Side-chain replacements in a minibinder against a bacterial PTS EIIB type-4 domain-containing protein

The target was a bacterial PTS EIIB type-4 domain-containing protein.

Target sequence: MSKPAAFLRIDDRLIHGQVIVGWLPEVKPDRLLVVNDKISEDFMRQELMALSVPPEIELKFYSTGEIAAEEVSEHSFILVASPRDAWECLQKGIAPRRFNVGGMHSRDDKEEIFEALHVDNEDRRYFDMILDLGIAPVFQPTPQNEPMPLGDIL

Starting binder sequence: GVRPEDKARFRGLTPEELDRGLEEQVARARPLADRFHERKRRGGPLAEAERLAEQVDEHLIKMAFIYALRQ

Every structure and every effect on binding reported here came from computation, not from experiment.

Design 1 changed the starting binder from A to L at position 29 and from Y to N at position 67. The predicted effect on binding was unfavorable. Binder A29, in helix 2, had rested against target L48, and binder Y67, in helix 3, against target D42. The variant could not be placed reliably on the target. Leucine may have crowded a space suited to alanine, or asparagine may have been too short to replace the ring.

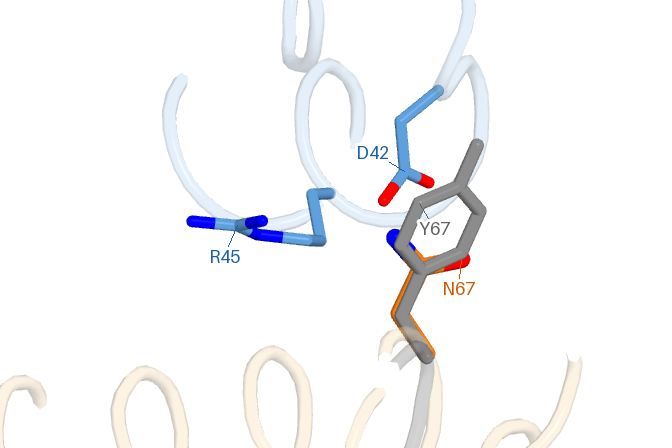
Y to N at binder position 67, overlaid on the earlier pose, with the old side chain in gray, the new one in orange and target D42 and R45 in blue. Throughout, dashed lines are the polar contacts of just the one model drawn; the discussion ignores those that don't recur across predictions.

Design 2 carried R to M at position 30 and K to W at position 40. According to the prediction, the pair made the binder worse at holding the target. In helix 2 of the starting binder, R30 had lain against target L51, while K40 only grazed target P54. No dependable arrangement emerged for the variant. Both replacements exchanged a positive charge for a hydrophobic group, and their effects could not be separated.

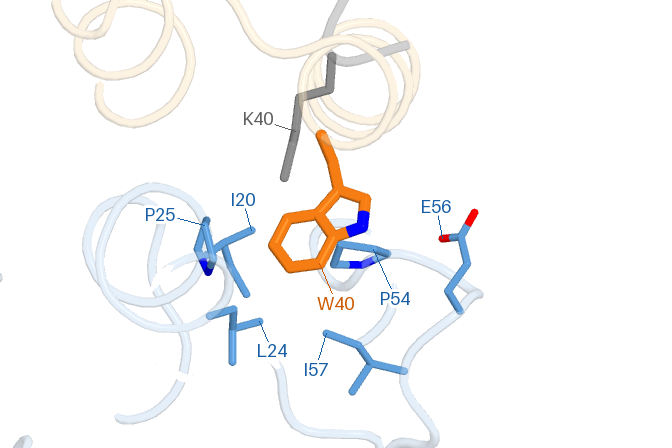
K to W at binder position 40, with target I20, P25 and P54 among the residues shown.

Design 3 combined E to T at position 23 with A to G at position 49. These replacements were expected to weaken the complex. Binder E23 had contacted target M44, and binder A49 had been marginally in reach of target V21. The new contacts were uncertain, but threonine and glycine both favor helices less than the residues they replaced, so the cost may have lain in the binder's own fold.

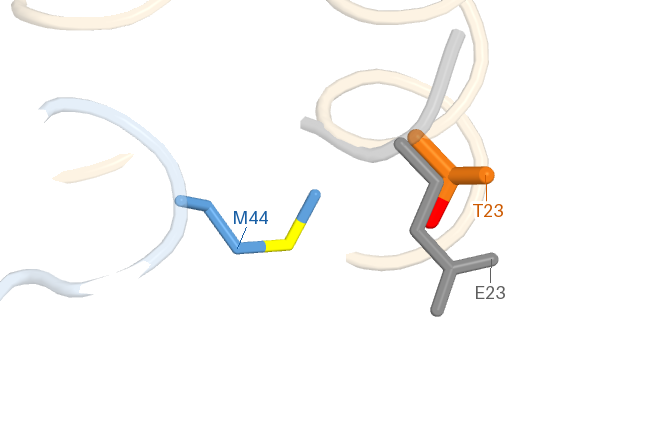
E to T at binder position 23, overlaid on the earlier pose beside target M44.

Design 4 introduced E to R at position 23 and H to N at position 37. Once both were in the sequence, predicted affinity was lower. The first reversed the charge beside target M44. The second removed a histidine in helix 2 that had hydrogen-bonded to the backbone of target L51 and leaned on target S52. The shorter asparagine may not have reached that backbone, although the modelled complex was too uncertain to tell.

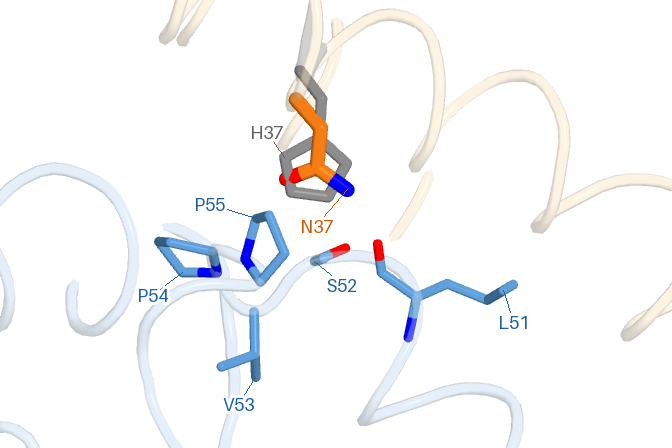
H to N at binder position 37, overlaid on the earlier pose beside target L51 through P55.

Design 5 had a single replacement, D to N at position 57. Introduced into the current lead, still the starting binder, it produced a loss in computed binding. Binder D57, in helix 3, had sat against target H16 and hydrogen-bonded to the backbone of target G17. The variant had no well-defined position on the target. Because asparagine is nearly the same size as aspartate, the loss suggested that this site preferred a charged carboxylate, a stronger acceptor for a backbone amide.

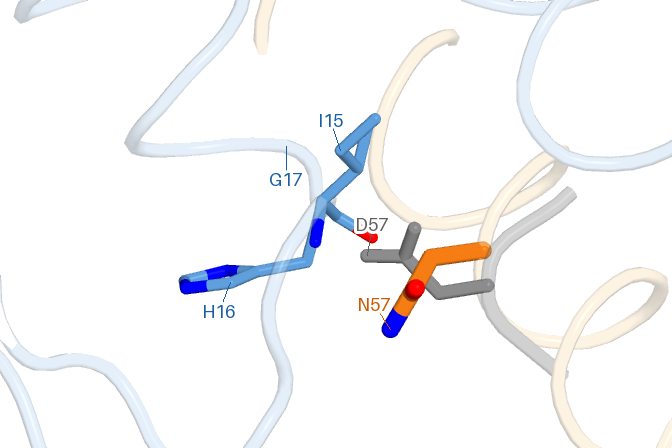
D to N at binder position 57, with target I15, H16 and G17.

Design 6 carried L to Y at position 22 and V to I at position 26, both in helix 2. The computed verdict on binding was strongly favorable. Binder L22 had touched only target M44, whereas Y22 kept that contact, lay against target D42 and hydrogen-bonded to target D42 and R45. Binder I26 retained the valine's contacts with target E47 and L48 and also reached M44. Elsewhere, binder F36 gained contact with target S52 and binder L60 with target R45, while binder Y67 eased away from target D42. The larger side chains probably covered the surface around target M44 more fully, though neither could be credited alone. This design became the current lead.

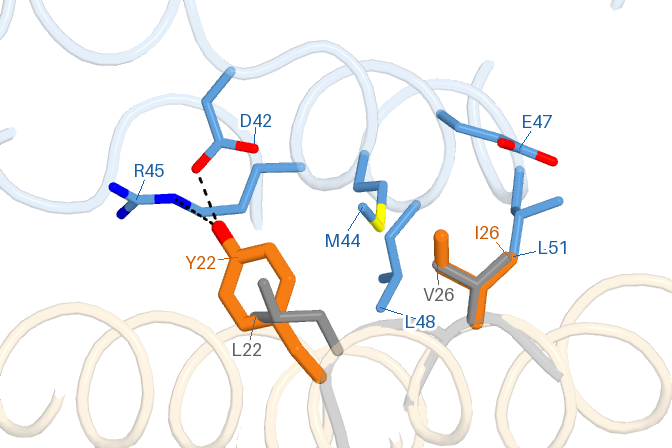
L to Y at binder position 22 and V to I at position 26, with target D42, M44, R45, E47 and L48.

Design 7 added D to N at position 57 and Y to W at position 67. The prediction was that this binder held the target far less well than the current lead. It lacked the carboxylate that had met target H16 and G17, and had a bulkier ring where binder Y67 had only skimmed target D42 and R45. Its placement was unresolved. The replacement at 57 had been unfavorable alone, so it plausibly contributed here.

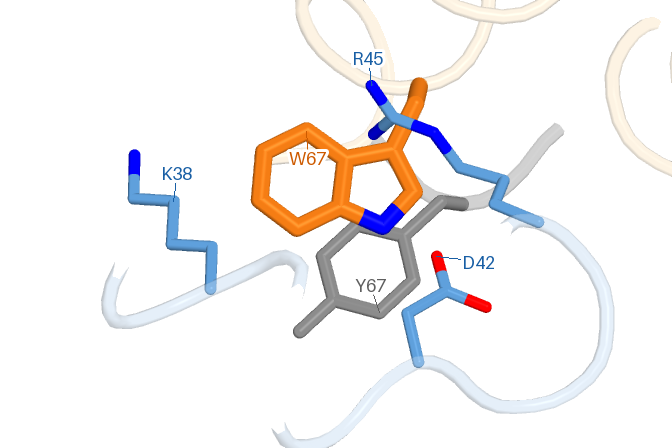
Y to W at binder position 67, with target K38, D42 and R45.

Design 8 paired I to V at position 26 with H to F at position 37. The pair was expected to weaken the complex greatly. Binder V26 touched target M44 but lost the isoleucine's contacts with target E47 and L48. Binder F37, whose side chain cannot hydrogen-bond, lay against target P55 instead of engaging L51 and S52. Binder Y22 also lost its bond to target R45, and binder E23 its contact with target M44. New contacts from binder A64 to target R45, and from binder Y67 to target D42 and the E41 backbone, did not compensate. Such scattered changes suggested that the whole binder had shifted.

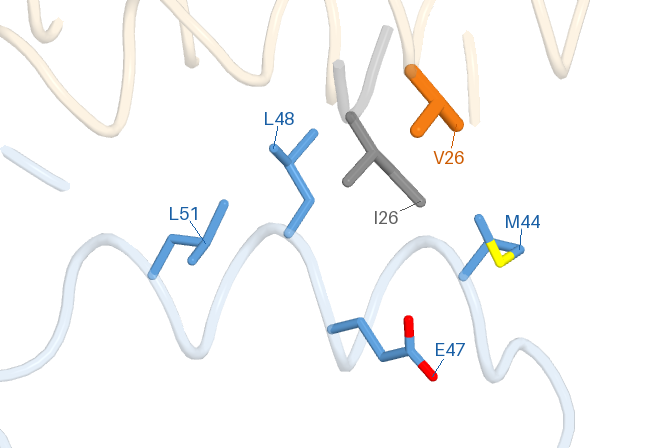
I to V at binder position 26, with target M44, E47, L48 and L51.

Design 9 changed only L to W at position 60. With tryptophan in place, modelled affinity was much lower. Binder L60, in helix 3, had nestled among R45, L48 and M49 on a target helix. No trustworthy complex was obtained for the variant. The likeliest explanation was that this largely hydrophobic site fitted leucine closely and had no room for a rigid indole ring.

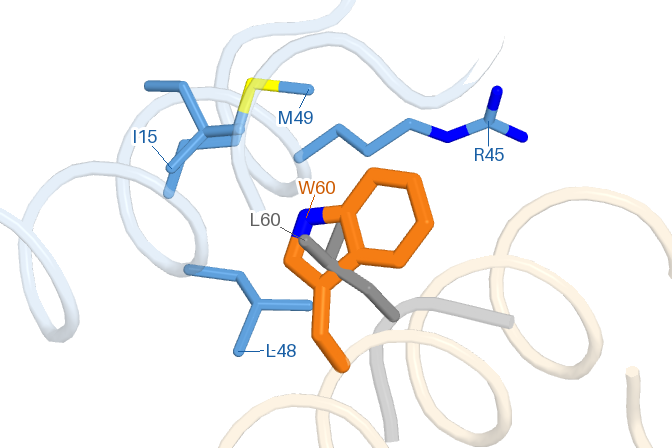
L to W at binder position 60, with target I15, R45, L48 and M49.

Design 10 carried Y to L at position 22 and A to G at position 33. In the current lead, these produced a large loss in predicted binding. Leucine could not supply the tyrosine's hydrogen bonds to target D42 and R45. Glycine removed the methyl group that had met target L51 and may also have loosened helix 2. Either could have mattered, and the variant's own contacts could not be assigned.

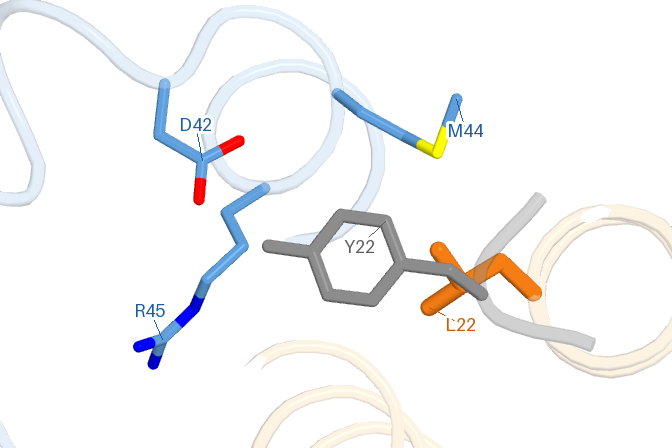
Y to L at binder position 22, with target D42, M44 and R45.

Design 11 combined A to T at position 33 with M to I at position 63. The predicted verdict was strongly unfavorable. Binder A33 had fitted against target L51, and the flexible binder M63 had stretched across target M44, R45 and L48. Both new residues branch close to the backbone, which may have been awkward between closely packed helices, but there was no reliable structure to confirm this.

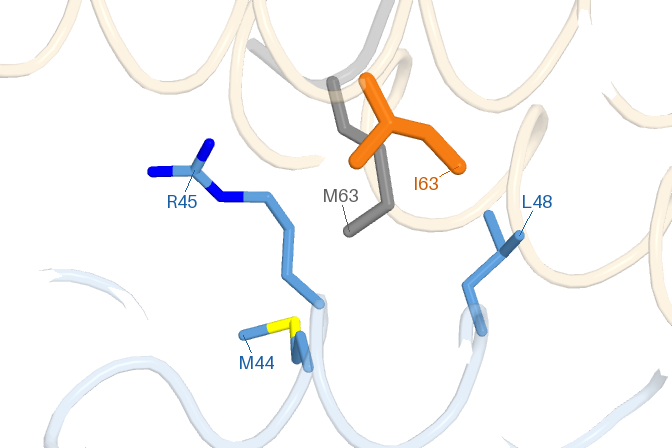
M to I at binder position 63, overlaid on the earlier pose beside target M44, R45 and L48.

Design 12 introduced Y to M at position 22 and H to N at position 37. According to the prediction, they left the binder much worse at holding the target. The side chains that had hydrogen-bonded to target D42 and R45 at one end of the site, and to the target L51 backbone at the other, were both replaced. The binding geometry became uncertain, possibly because helix 2 was less well secured at both ends.

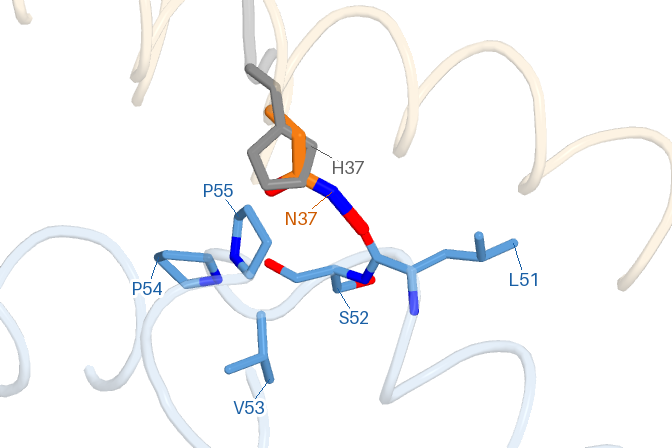
H to N at binder position 37, with target L51, S52 and P55 among the residues shown.

Design 13 carried F to A at position 36 and Y to R at position 67. A much weaker complex was expected. Binder F36 had covered target I20, V21 and S52, whereas binder Y67 had made only glancing contact with target D42 and R45. The variant did not settle into a clear position. Alanine probably left the hydrophobic I20 and V21 patch uncovered, although repulsion between the new arginine and target R45 was also possible.

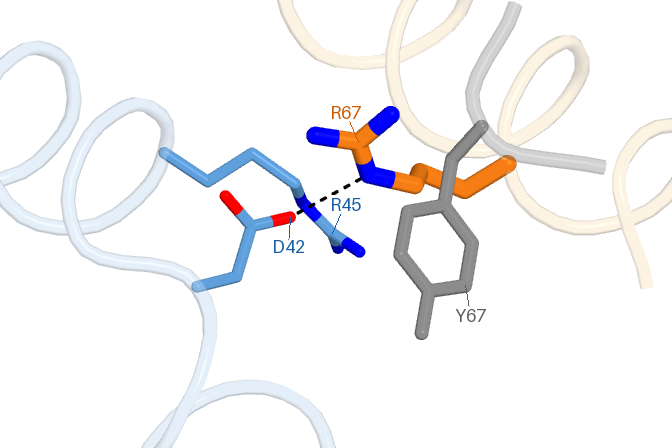
Y to R at binder position 67, with target D42 and R45.

Design 14 paired Y to F at position 22 with H to N at position 37. Once these were in the sequence, computed affinity was far lower. Phenylalanine kept the ring but lacked the hydroxyl for bonding to target D42 and R45, and the histidine beside target L51 and S52 was again absent. The new contacts were undetermined. Every design with binder N37 had fared worse, so this loss could not be assigned to the missing hydroxyl alone.

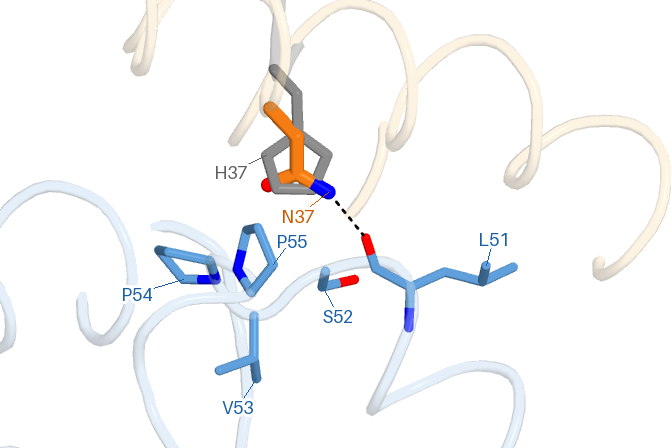
H to N at binder position 37, with the target stretch from L51 to P55.

Design 15 introduced A to I at position 29 and A to Y at position 64. Placed in the current lead, they caused a steep drop in modelled binding. Binder A29 had adjoined target L48, and binder A64 had just brushed target R45. No credible placement was found. As with leucine at 29 in design 1, added bulk may have held the helices off the target, though neither design tested that position alone.

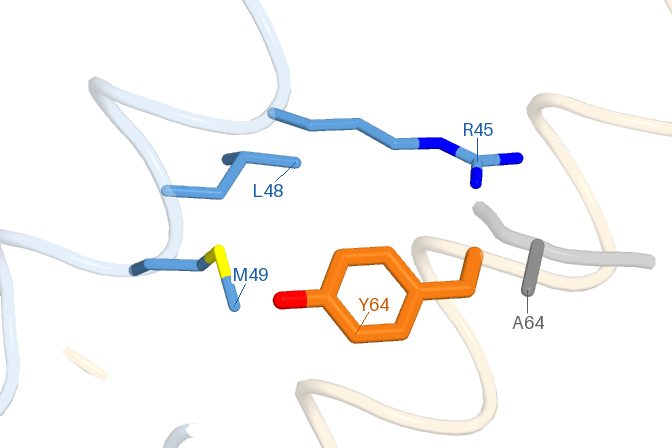
A to Y at binder position 64, with target R45, L48 and M49.

Design 16 carried V to I at position 56 and H to W at position 59, both in helix 3. The computed effect on binding was highly unfavorable. Binder V56 had been at the fringe of target L48 and S52, and binder H59 at the fringe of target L48. These faint contacts did not explain so large a loss, and the variant's pose was unreliable. Crowding by the larger side chains was one possibility.

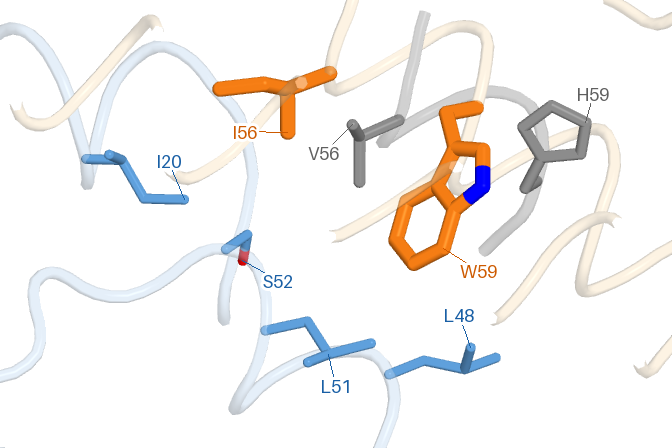
V to I at binder position 56 and H to W at position 59, with target I20, L48, L51 and S52.

Design 17 changed only M to Y at position 63. By the prediction, this made the binder better at holding the target. Binder Y63 preserved the methionine's contacts with target M44, R45 and L48, extended to target D42, and hydrogen-bonded to D42 and the R45 backbone. Binder Y22 meanwhile gave up its contact with target D42 and its hydrogen bonds to D42 and R45. Tyrosine at 63 thus appeared to take over these polar partners while its ring covered the neighboring nonpolar surface. The design became the current lead, with Y22 and I26 retained.

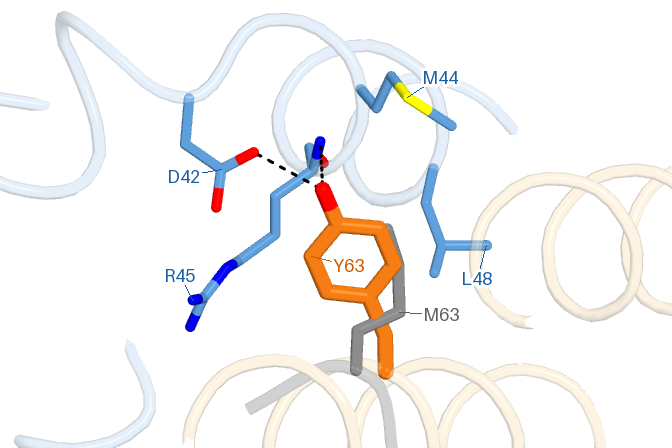
M to Y at binder position 63, with target D42, M44, R45 and L48.

Design 18 added I to D at position 61 and A to E at position 68. The pair was expected to strengthen the complex. Neither original residue in helix 3 had made a steady contact with the target. Binder D61 now formed a salt bridge with target R13, in a loop, and binder E68 formed one with target K38, against which binder Y67 also came to rest. Matching these positive charges probably extended the interface, although the share due to each replacement was unknown. Both were kept.

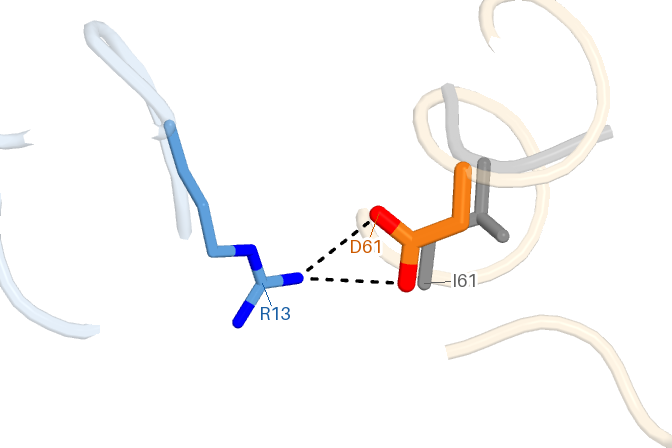
I to D at binder position 61, with target R13.

Design 18 was the best overall, with a confidently modelled interface and predicted binding far better than that of the starting binder. It carried Y22, I26, D61, Y63 and E68 in place of the original residues.

Final binder sequence: GVRPEDKARFRGLTPEELDRGYEEQIARARPLADRFHERKRRGGPLAEAERLAEQVDEHLDKYAFIYELRQ

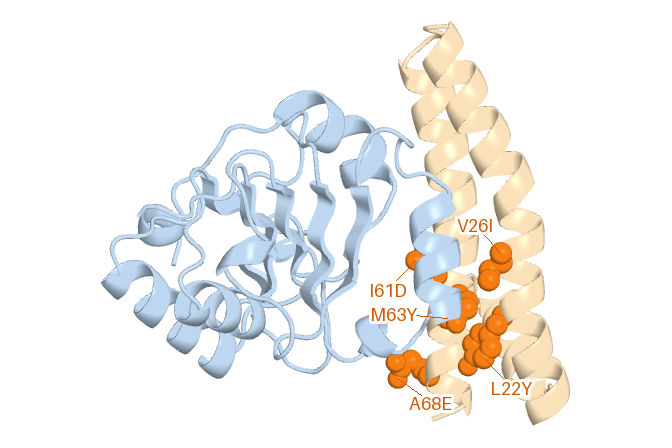
The whole final complex, with the target in pale blue, the binder in pale orange and the side chains that differ from the start as orange spheres.

Taken together, the predictions favored a binder that covered target M44, L48, M49 and L51 with closely fitted side chains from helices 2 and 3. On the binder, this meant tyrosine at 22 together with isoleucine at 26, leucine rather than tryptophan at 60, and a tyrosine at 63 able both to pack and to hydrogen-bond to target D42 and R45. Around this core they favored acidic binder residues: D57 at target H16 and G17, and D61 and E68, tested as a pair, opposite target R13 and K38. The best design also retained binder F36 over target I20 and V21, binder H37 bonded to the target L51 backbone, and binder R30, which lay against target L51 and formed a salt bridge with target E47.

The clearest changes to avoid, each predicted to be unfavorable alone, were a neutral amide at binder position 57 and a bulky tryptophan at 60. With less certainty, because the replacements came in pairs, the predictions also favored keeping alanine at 29, 33 and 64, preserving F36 and H37, and avoiding both extra bulk at 56 and 59 and glycine within the helices.